The binder covers a patch of an acyl carrier protein from Bacteroidales, where acidic loops run alongside helices bearing hydrophobic side chains and arginines. It is an antibody Fv, with its heavy chain (HC) and light chain (LC) each numbered sequentially. Residues labelled HC or LC belong to the binder. Every structure here is a model, and every gain or loss in binding is computed rather than measured.

Target: IFTMEINEFIEKFAEVVEVEDASALNADTKFRDLDEWSSLAGLSVITMFDEDFNVELTVAEFRQAVTVGDLYNMLEK

Starting design: VH: QVQLQQSRAELARPGASVKMSCKASGYTFTLNLLQWVKQRPGQALEWIGYIYSRKNIIKNNQKFKDKATLTADKSSSTAYMQLSSLTSDDSAVYYCAREKGQFEYWGQGTTLTVSS VL: DIVLTQSPAILSVTPGDSVSLSCRASQSGLAILHWYQQRSHESPRLLITYADTLASGIPSRFSGNGSGTDFTLNINSVETEDFGMYFCQQIGFEPFTFGGGTKLEIK

Backbone model:
């Protein structure tokens, strides 16, 4: 069951990764290409899924995601 | 172009301390992790830790917690590593690297030789 | 700590041979495994990211595959510039760790 619209998810993602220009993000954004991306950002996203959405992402599942939209779709796993 | 310029080779005595530097250019220093790695001659690479200067977050491999102190100067885009209480086991090449999920760009290395 | 065991320790080959280098992890579930090349007296160079993705500027004769605990770096038709050390690295679990390396040398 989704509890959040994609635009709300994008805003939360941008906050967690600390993206400077969140207005440029959309569902097709390849998040590993962001200037702000790092292994710490990746950990923060996995933590966000667990703490904010009660979804436990494994590292293997996270690796399969390429875009912000892919991450959003993983909320309903 | 991304470049990490490390300080020159160091010769030190047991018990001393040294501080080496890694100056970054060609990217925004504060947005990525700056990683440090040790490589003794003919041996594997060992992860020392990183600094995320945007938030002043420092993470150390527990093995190096009391050996290596990581700092940075944001205004000069320079990371520093101080090694204390030197022994011969500290003789190695030390690399810094820019990390964006992988260690994408590496400095040229700083060689430390510890001898009596 | 995650241990990465690379085999063989030394590969002696003739230019033009195709080879595979193994990296075995002590735990499964590693999704963040990278490969580096280190030529004599040089810094490491990123080759493969996330087990199977070629890094920018790396020749297509390099490729990677694997999952779980078993990962492979492939070099199709080794060239003289390819001799040196190859390391795998994991950054999925702290502390980050490297494999012991495989030396690729001329026969």
């Amino acid at each position: 069951i989704f509890t959040m619209e994609i635009n709300e998810f994008i805003e939360k993602f941008a906050e967690v990764v600390e993206v400077e220009d969140a207005s440029a993000l959309n569902a097709d954004t390849k998040f590993r290409d962001l200037d702000e991306w790092s292994s710490l950002a990746g950990l923060s996203v996995i933590t966000m899924f667990d703490e904010d959405f009660n979804v436990e992402l494994t590292v293997a599942e996270f690796r399969q995601a390429v875009t912000v939209g892919d991450l959003y779709n993983m909320l309903e796993k | 172009q991304v470049q990490l310029q490390q300080s020159r080779a160091e010769l030190a005595r047991p018990g001393a301390s040294v501080k080496m530097s890694c100056k970054a250019s060609g990217y925004t220093f504060t947005l990525n992790l700056l990683q440090w790695v040790k490589q003794r001659p003919g041996q594997a690479l060992e992860w020392i830790g990183y600094i995320y200067s945007r938030k002043n977050i420092i993470k150390n491999n527990q093995k190096f917690k009391d050996k290596a102190t990581l700092t940075a100067d944001k205004s000069s885009s320079t990371a520093y590593m101080q090694l204390s209480s030197l022994t011969s086991d500290d003789s190695a090449v030390y690399y810094c690297a820019r990390e964006k999920g992988q260690f994408e760009y590496w400095g040229q290395g700083t060689t430390l030789t510890v001898s009596s | 700590d995650i241990v990465l065991t690379q085999s063989p320790a030394i590969l002696s080959v003739t230019p033009g041979d195709s080879v595979s280098l193994s990296c075995r992890a002590s735990q499964s579930g590693l999704a963040i495994l990278h490969w580096y090349q280190q030529r004599s007296h040089e810094s490491p160079r990123l080759l493969i990211t996330y087990a199977d993705t070629l890094a920018s500027g790396i020749p297509s004769r390099f490729s990677g595959n694997g999952s779980g605990t078993d990962f492979t770096l492939n070099i199709n038709s080794v060239e003289t510039e390819d001799f040196g050390m190859y390391f795998c690295q994991q950054i999925g679990f702290e502390p980050f760790t490297f494999g012991g390396g495989t030396k690729l040398e001329i026969k």

The HC faces target E18, E20 and the stretch from L34 to L40, while the LC meets R32, V59 and R63. Each variant is compared with the parent sequence, meaning the best design so far.

## HC K100->Q

Problem: HC K100, in CDR-H3, hydrogen-bonds to the backbone of target L34. Can neutral glutamine stand in?

Solution: The variant ranks worse. Glutamine only grazes target D35 and W37, and the binder shifts, trading several contacts for others. Lysine's reach and charge probably suit this acidic loop.

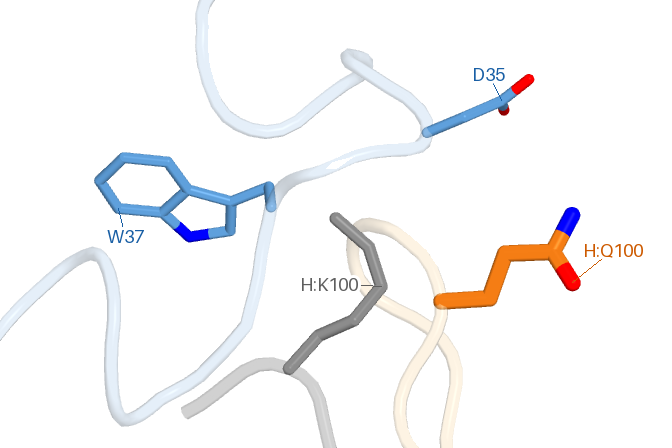
HC K100->Q near target D35 and W37, with the old side chain gray, the new one orange and the target blue. In every panel, a dashed line is a polar contact in that particular model; a bond that most other predictions lack is treated as absent in the text.

## LC G29->L

Problem: LC G29 brushes target V59. What does a leucine do here?

Solution: The predicted effect is negative. Leucine finds no lasting contact, and although LC L30 now reaches V59, HC R54 loses its salt bridge to target E20. CDR-L1 may need glycine's flexibility.

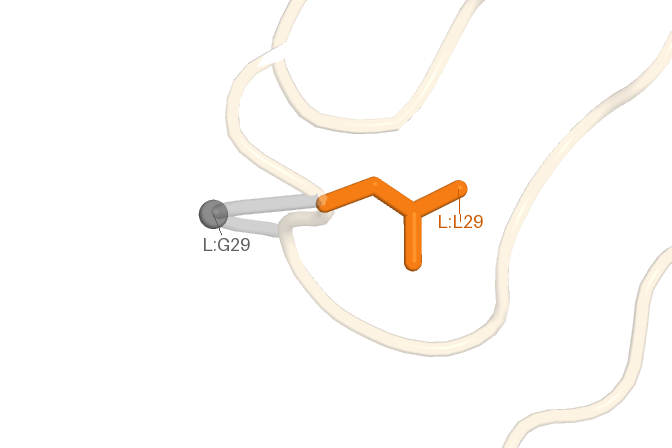
LC G29->L, with no target residue close enough to show.

## HC L33->A

Problem: HC L33 rests against target S38 and L40. Is alanine enough?

Solution: This variant ranks far worse, and no reliable binding pose emerges. A methyl group probably leaves too much of the space unfilled.

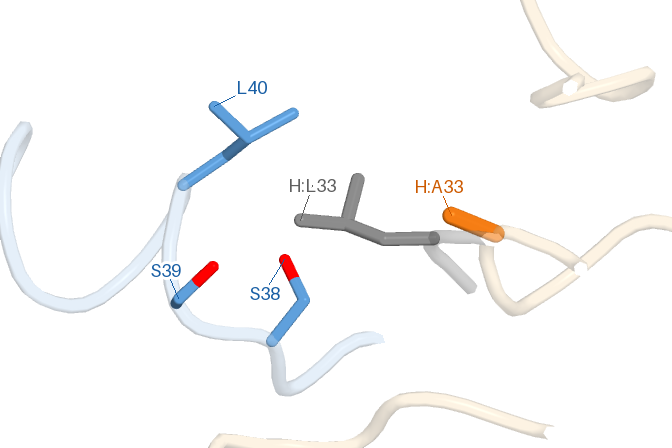
HC L33->A beside target S38, S39 and L40.

## HC E99->L

Problem: HC E99 lies against target S39, hydrogen-bonding to its backbone and side chain. How does leucine fare?

Solution: The predicted effect is strongly negative, leaving the complex uncertain. Leucine's side chain cannot accept hydrogen bonds, a likely cause.

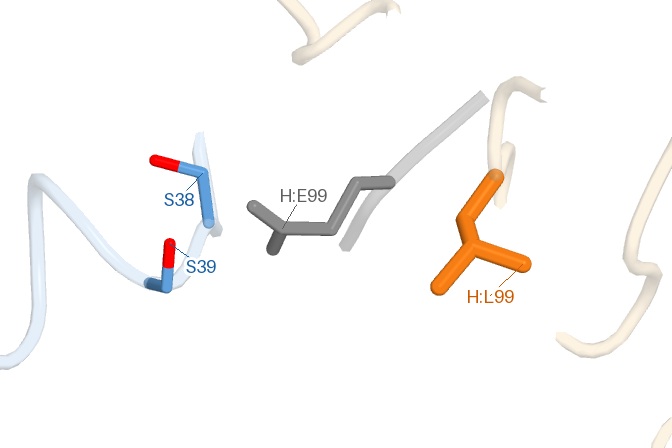
HC E99->L beside target S38 and S39.

## LC Y50->T

Problem: LC Y50 packs against target R32 and R63, and its backbone hydrogen-bonds to R63. What happens with the smaller threonine?

Solution: The design ranks worse. Threonine keeps the R63 contacts but misses R32, suggesting that the ring helps by spanning the arginines.

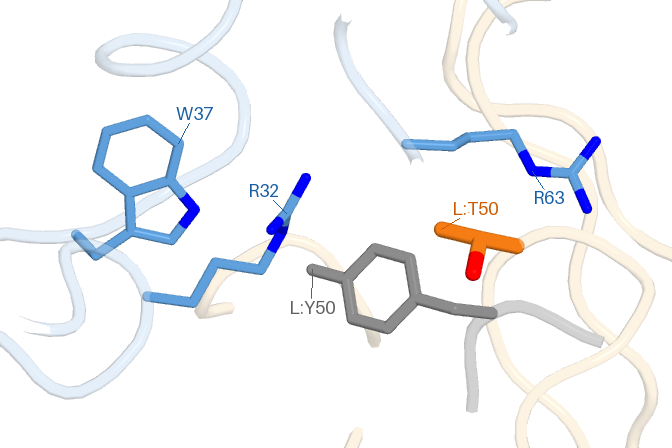
LC Y50->T with target R32, W37 and R63.

## LC Y50->L

Problem: Can leucine take over from LC Y50 against target R32 and R63?

Solution: The predicted effect is negative. Leucine keeps the backbone bond to R63 but packs only against R32, and HC N32 loses its bond to target W37. A broad aromatic face seems to suit these arginines better than either smaller side chain.

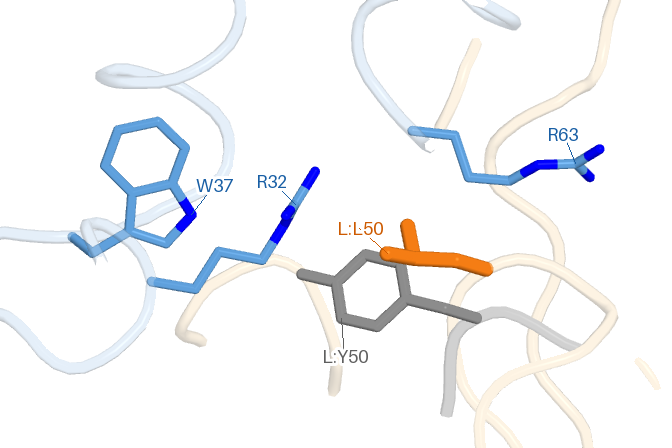
LC Y50->L with target R32, W37 and R63.

## LC E94->P

Problem: LC E94, in CDR-L3, has no steady contact with the target. Does proline make a difference?

Solution: The variant ranks better and becomes the parent sequence. Proline makes no lasting contact either, but LC I91 now meets target S39 and LC F93 meets L43. Stiffening the loop, or removing a negative charge from the binder of an acidic protein, may explain the gain.

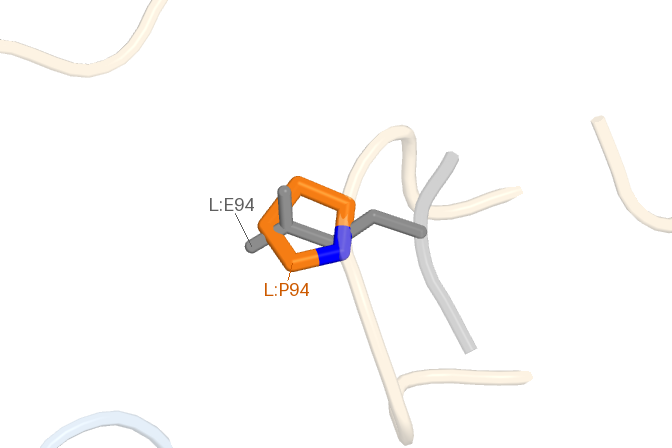
LC E94->P, with no target residue close enough to show.

## HC E104->D

Problem: HC E104, in CDR-H3, also lacks a steady target contact. What if the acid is shortened?

Solution: The predicted effect is positive, and the substitution is carried forward. Aspartate stays off the target, and LC Y50 loses a hydrogen bond to target R32. The contacts do not explain the improvement.

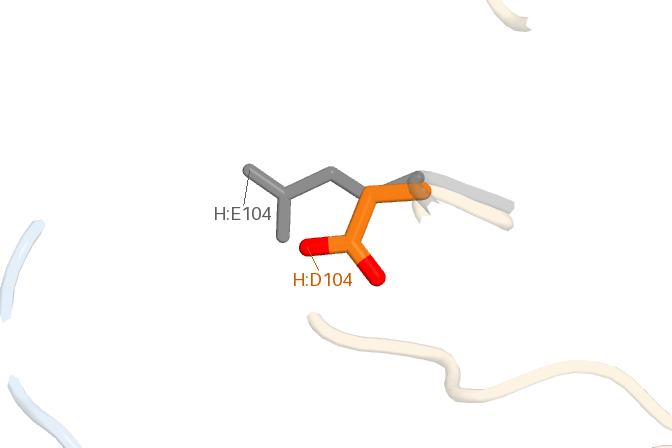
HC E104->D, with no target residue close enough to show.

## HC E99->Q

Problem: Glutamine is the same size as HC E99. Can it maintain the hydrogen bonds to target S39?

Solution: It ranks far worse, with no dependable pose. The charged carboxylate, a stronger acceptor than an amide, appears important.

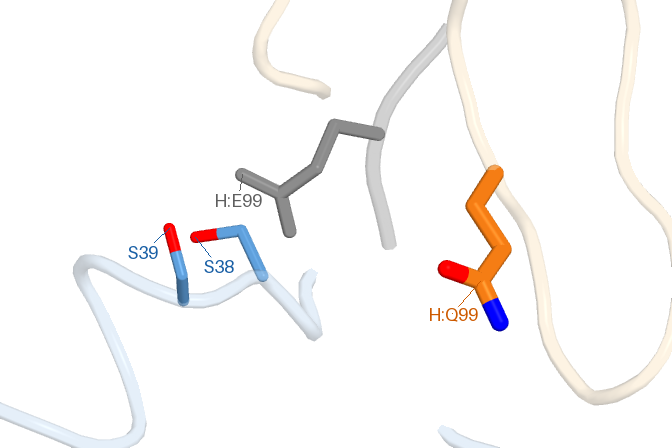
HC E99->Q beside target S38 and S39.

## HC Y52->G

Problem: In the parent sequence, HC Y52 hydrogen-bonds to target E18 and packs against L40. What follows from removing its side chain?

Solution: The variant ranks worse. Glycine holds neither contact. HC I57 now leans on L40, but apparently cannot make up for the ring.

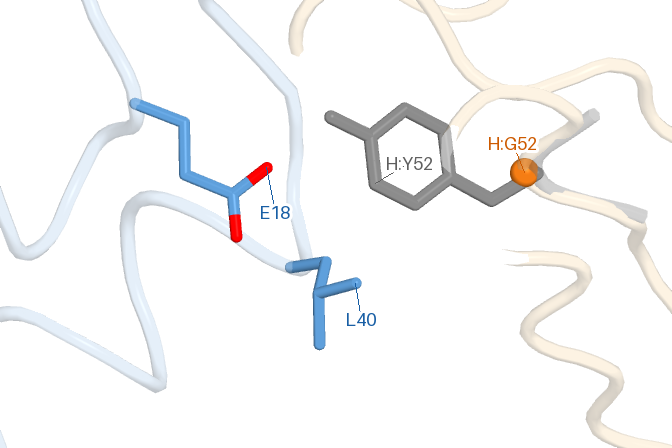
HC Y52->G near target E18 and L40.

## HC K100->E

Problem: HC K100 bonds to the backbone of target L34. How does the loop take a reversed charge?

Solution: The predicted effect is strongly negative, and the model finds no convincing pose. Glutamate cannot donate that bond and is probably repelled by target D33 and D35. Positive, neutral and negative side chains thus rank in that order.

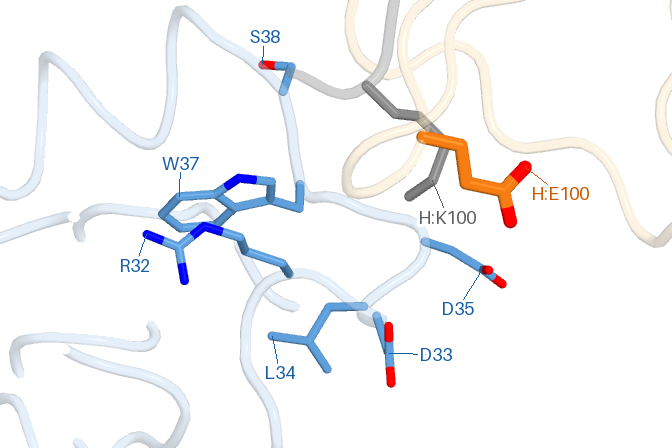
HC K100->E beside the target stretch from R32 to D35, with W37 and S38.

## HC Y50->I, LC Y50->E and LC F96->S

Problem: HC Y50 grazes target L40, LC Y50 contacts R32 and R63, and LC F96 grazes S39. What comes of replacing all these rings together?

Solution: The design ranks far worse and has no trustworthy pose. No single substitution can be blamed, though the earlier variants also disfavored losing the LC Y50 ring.

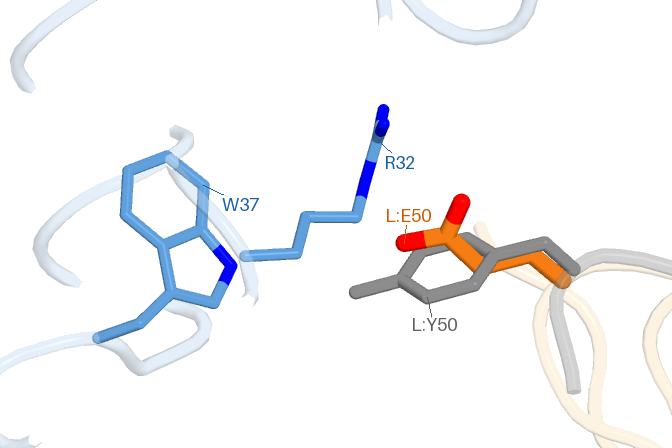
LC Y50->E with target R32 and W37.

## HC Y50->I, HC Y52->M and HC G101->N

Problem: HC Y50 lightly touches target L40, HC Y52 contacts E18 and L40, and HC G101 skims S38 and S39. How does this combination fare?

Solution: The predicted effect is strongly negative, with the binder's placement uncertain. Lost aromatic packing or crowding at the former glycine could be responsible, but the effects cannot be separated.

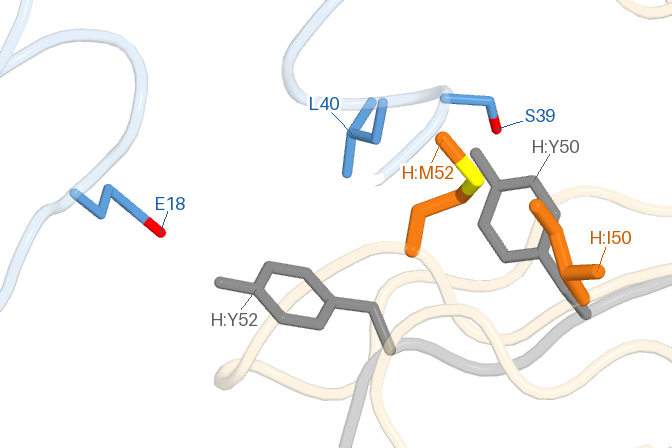
HC Y52->M and HC Y50->I with target E18, S39 and L40.

## HC E99->D

Problem: Aspartate keeps the charge of HC E99 on a shorter side chain. Does it serve as well against target S39?

Solution: It ranks far worse. Yet the hydrogen bonds and packing with S39 persist, and other contacts appear, including LC Y50 against target F62. The contacts do not account for the drop. Together with leucine and glutamine, this suggests that both glutamate's charge and its length matter.

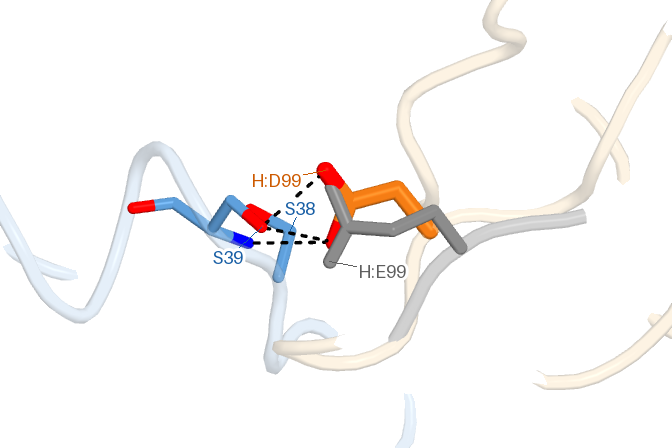
HC E99->D beside target S38 and S39.

## HC L33->P

Problem: Can proline replace HC L33 against target S38 and L40?

Solution: The predicted effect is positive, giving a new parent sequence. Proline retains the packing, and HC Y50 settles against L40, although HC Y52 loses its bond to target E18. The ring may supply the nonpolar surface that alanine lacked while steadying CDR-H1.

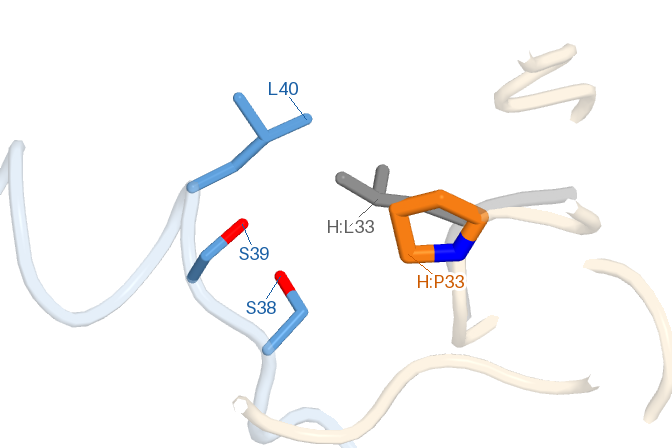
HC L33->P beside target S38, S39 and L40.

## LC L30->N, LC I91->F and LC G92->S

Problem: In the current parent sequence, none of these positions steadily touches the target. What does changing them together do?

Solution: The variant ranks better, and all three substitutions are kept. LC F91 packs against target S39, while LC N30 and LC S92 make no lasting contact. HC K100 gains a bond to the target W37 backbone, but packing is lost between HC E99 and target S38 and between LC Y50 and target R32. The phenylalanine plausibly helps, though no variant tests it alone.

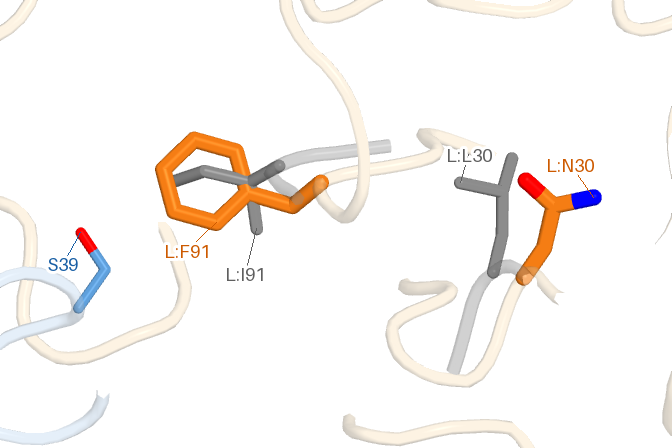
LC I91->F and LC L30->N, shown with target S39.

## LC D52->A

Problem: LC D52 forms a salt bridge with target R63. What happens with alanine?

Solution: The predicted effect is about neutral, and the parent sequence stays. Alanine gives up the contact, so the bridge seems to add little, perhaps because water competes for these charges.

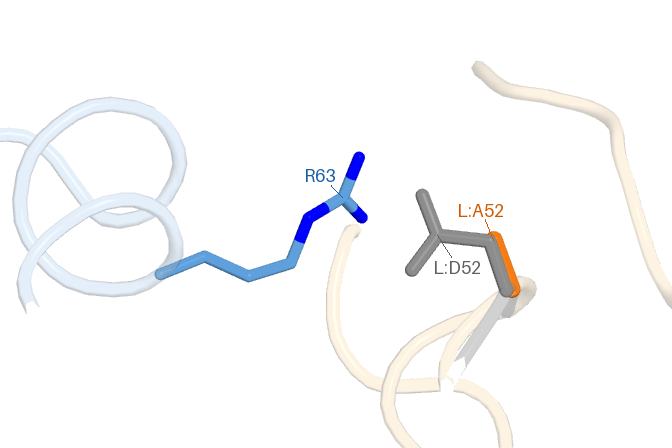
LC D52->A near target R63.

## HC K55->F

Problem: HC K55 forms a salt bridge with target E18. Can phenylalanine take its place?

Solution: The variant ranks far worse, without a credible pose. A bulky nonpolar ring is probably a poor partner for this acidic loop.

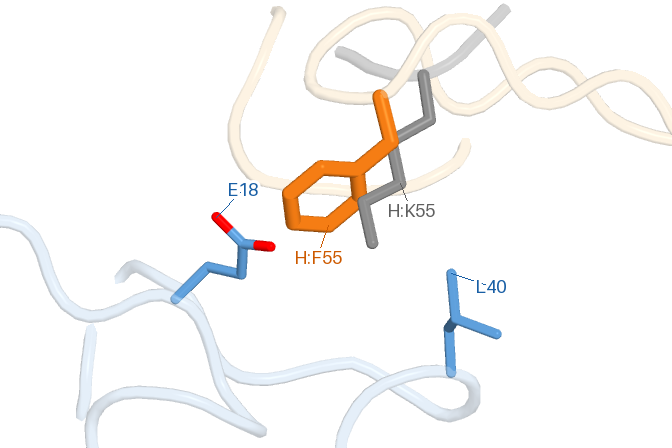
HC K55->F near target E18 and L40.

## What this target wants

The best design carries HC L33->P and E104->D, with LC L30->N, I91->F, G92->S and E94->P. It ranks far better than the start, and its interface is predicted with confidence.

Final design: VH: QVQLQQSRAELARPGASVKMSCKASGYTFTLNPLQWVKQRPGQALEWIGYIYSRKNIIKNNQKFKDKATLTADKSSSTAYMQLSSLTSDDSAVYYCAREKGQFDYWGQGTTLTVSS VL: DIVLTQSPAILSVTPGDSVSLSCRASQSGNAILHWYQQRSHESPRLLITYADTLASGIPSRFSGNGSGTDFTLNINSVETEDFGMYFCQQFSFPPFTFGGGTKLEIK

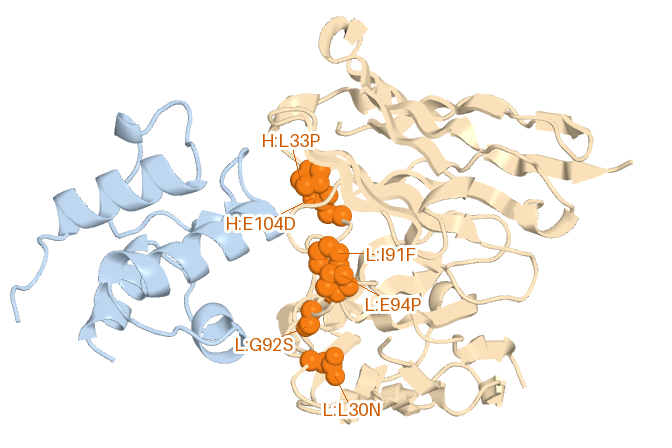
The final complex, with the target pale blue, the binder pale orange and the substituted side chains as orange spheres.

The predictions favor glutamate at HC 99 to hydrogen-bond with target S39, and lysines at HC 100 and HC 55 to meet the acidic loops around target L34 and E18. Near target L40, they favor proline at HC 33, or less so leucine, along with tyrosine at HC 52. Tyrosine at LC 50 is preferred against target R63, whereas the salt bridge from LC D52 appears dispensable.

Positions with no direct contact also count: the predictions favor LC P94, HC D104 and, as a group, LC N30 and S92 with the S39-contacting LC F91. They argue against even conservative substitutions of HC E99, removing either lysine's charge, stripping the packing around target L40, and adding bulk at LC G29.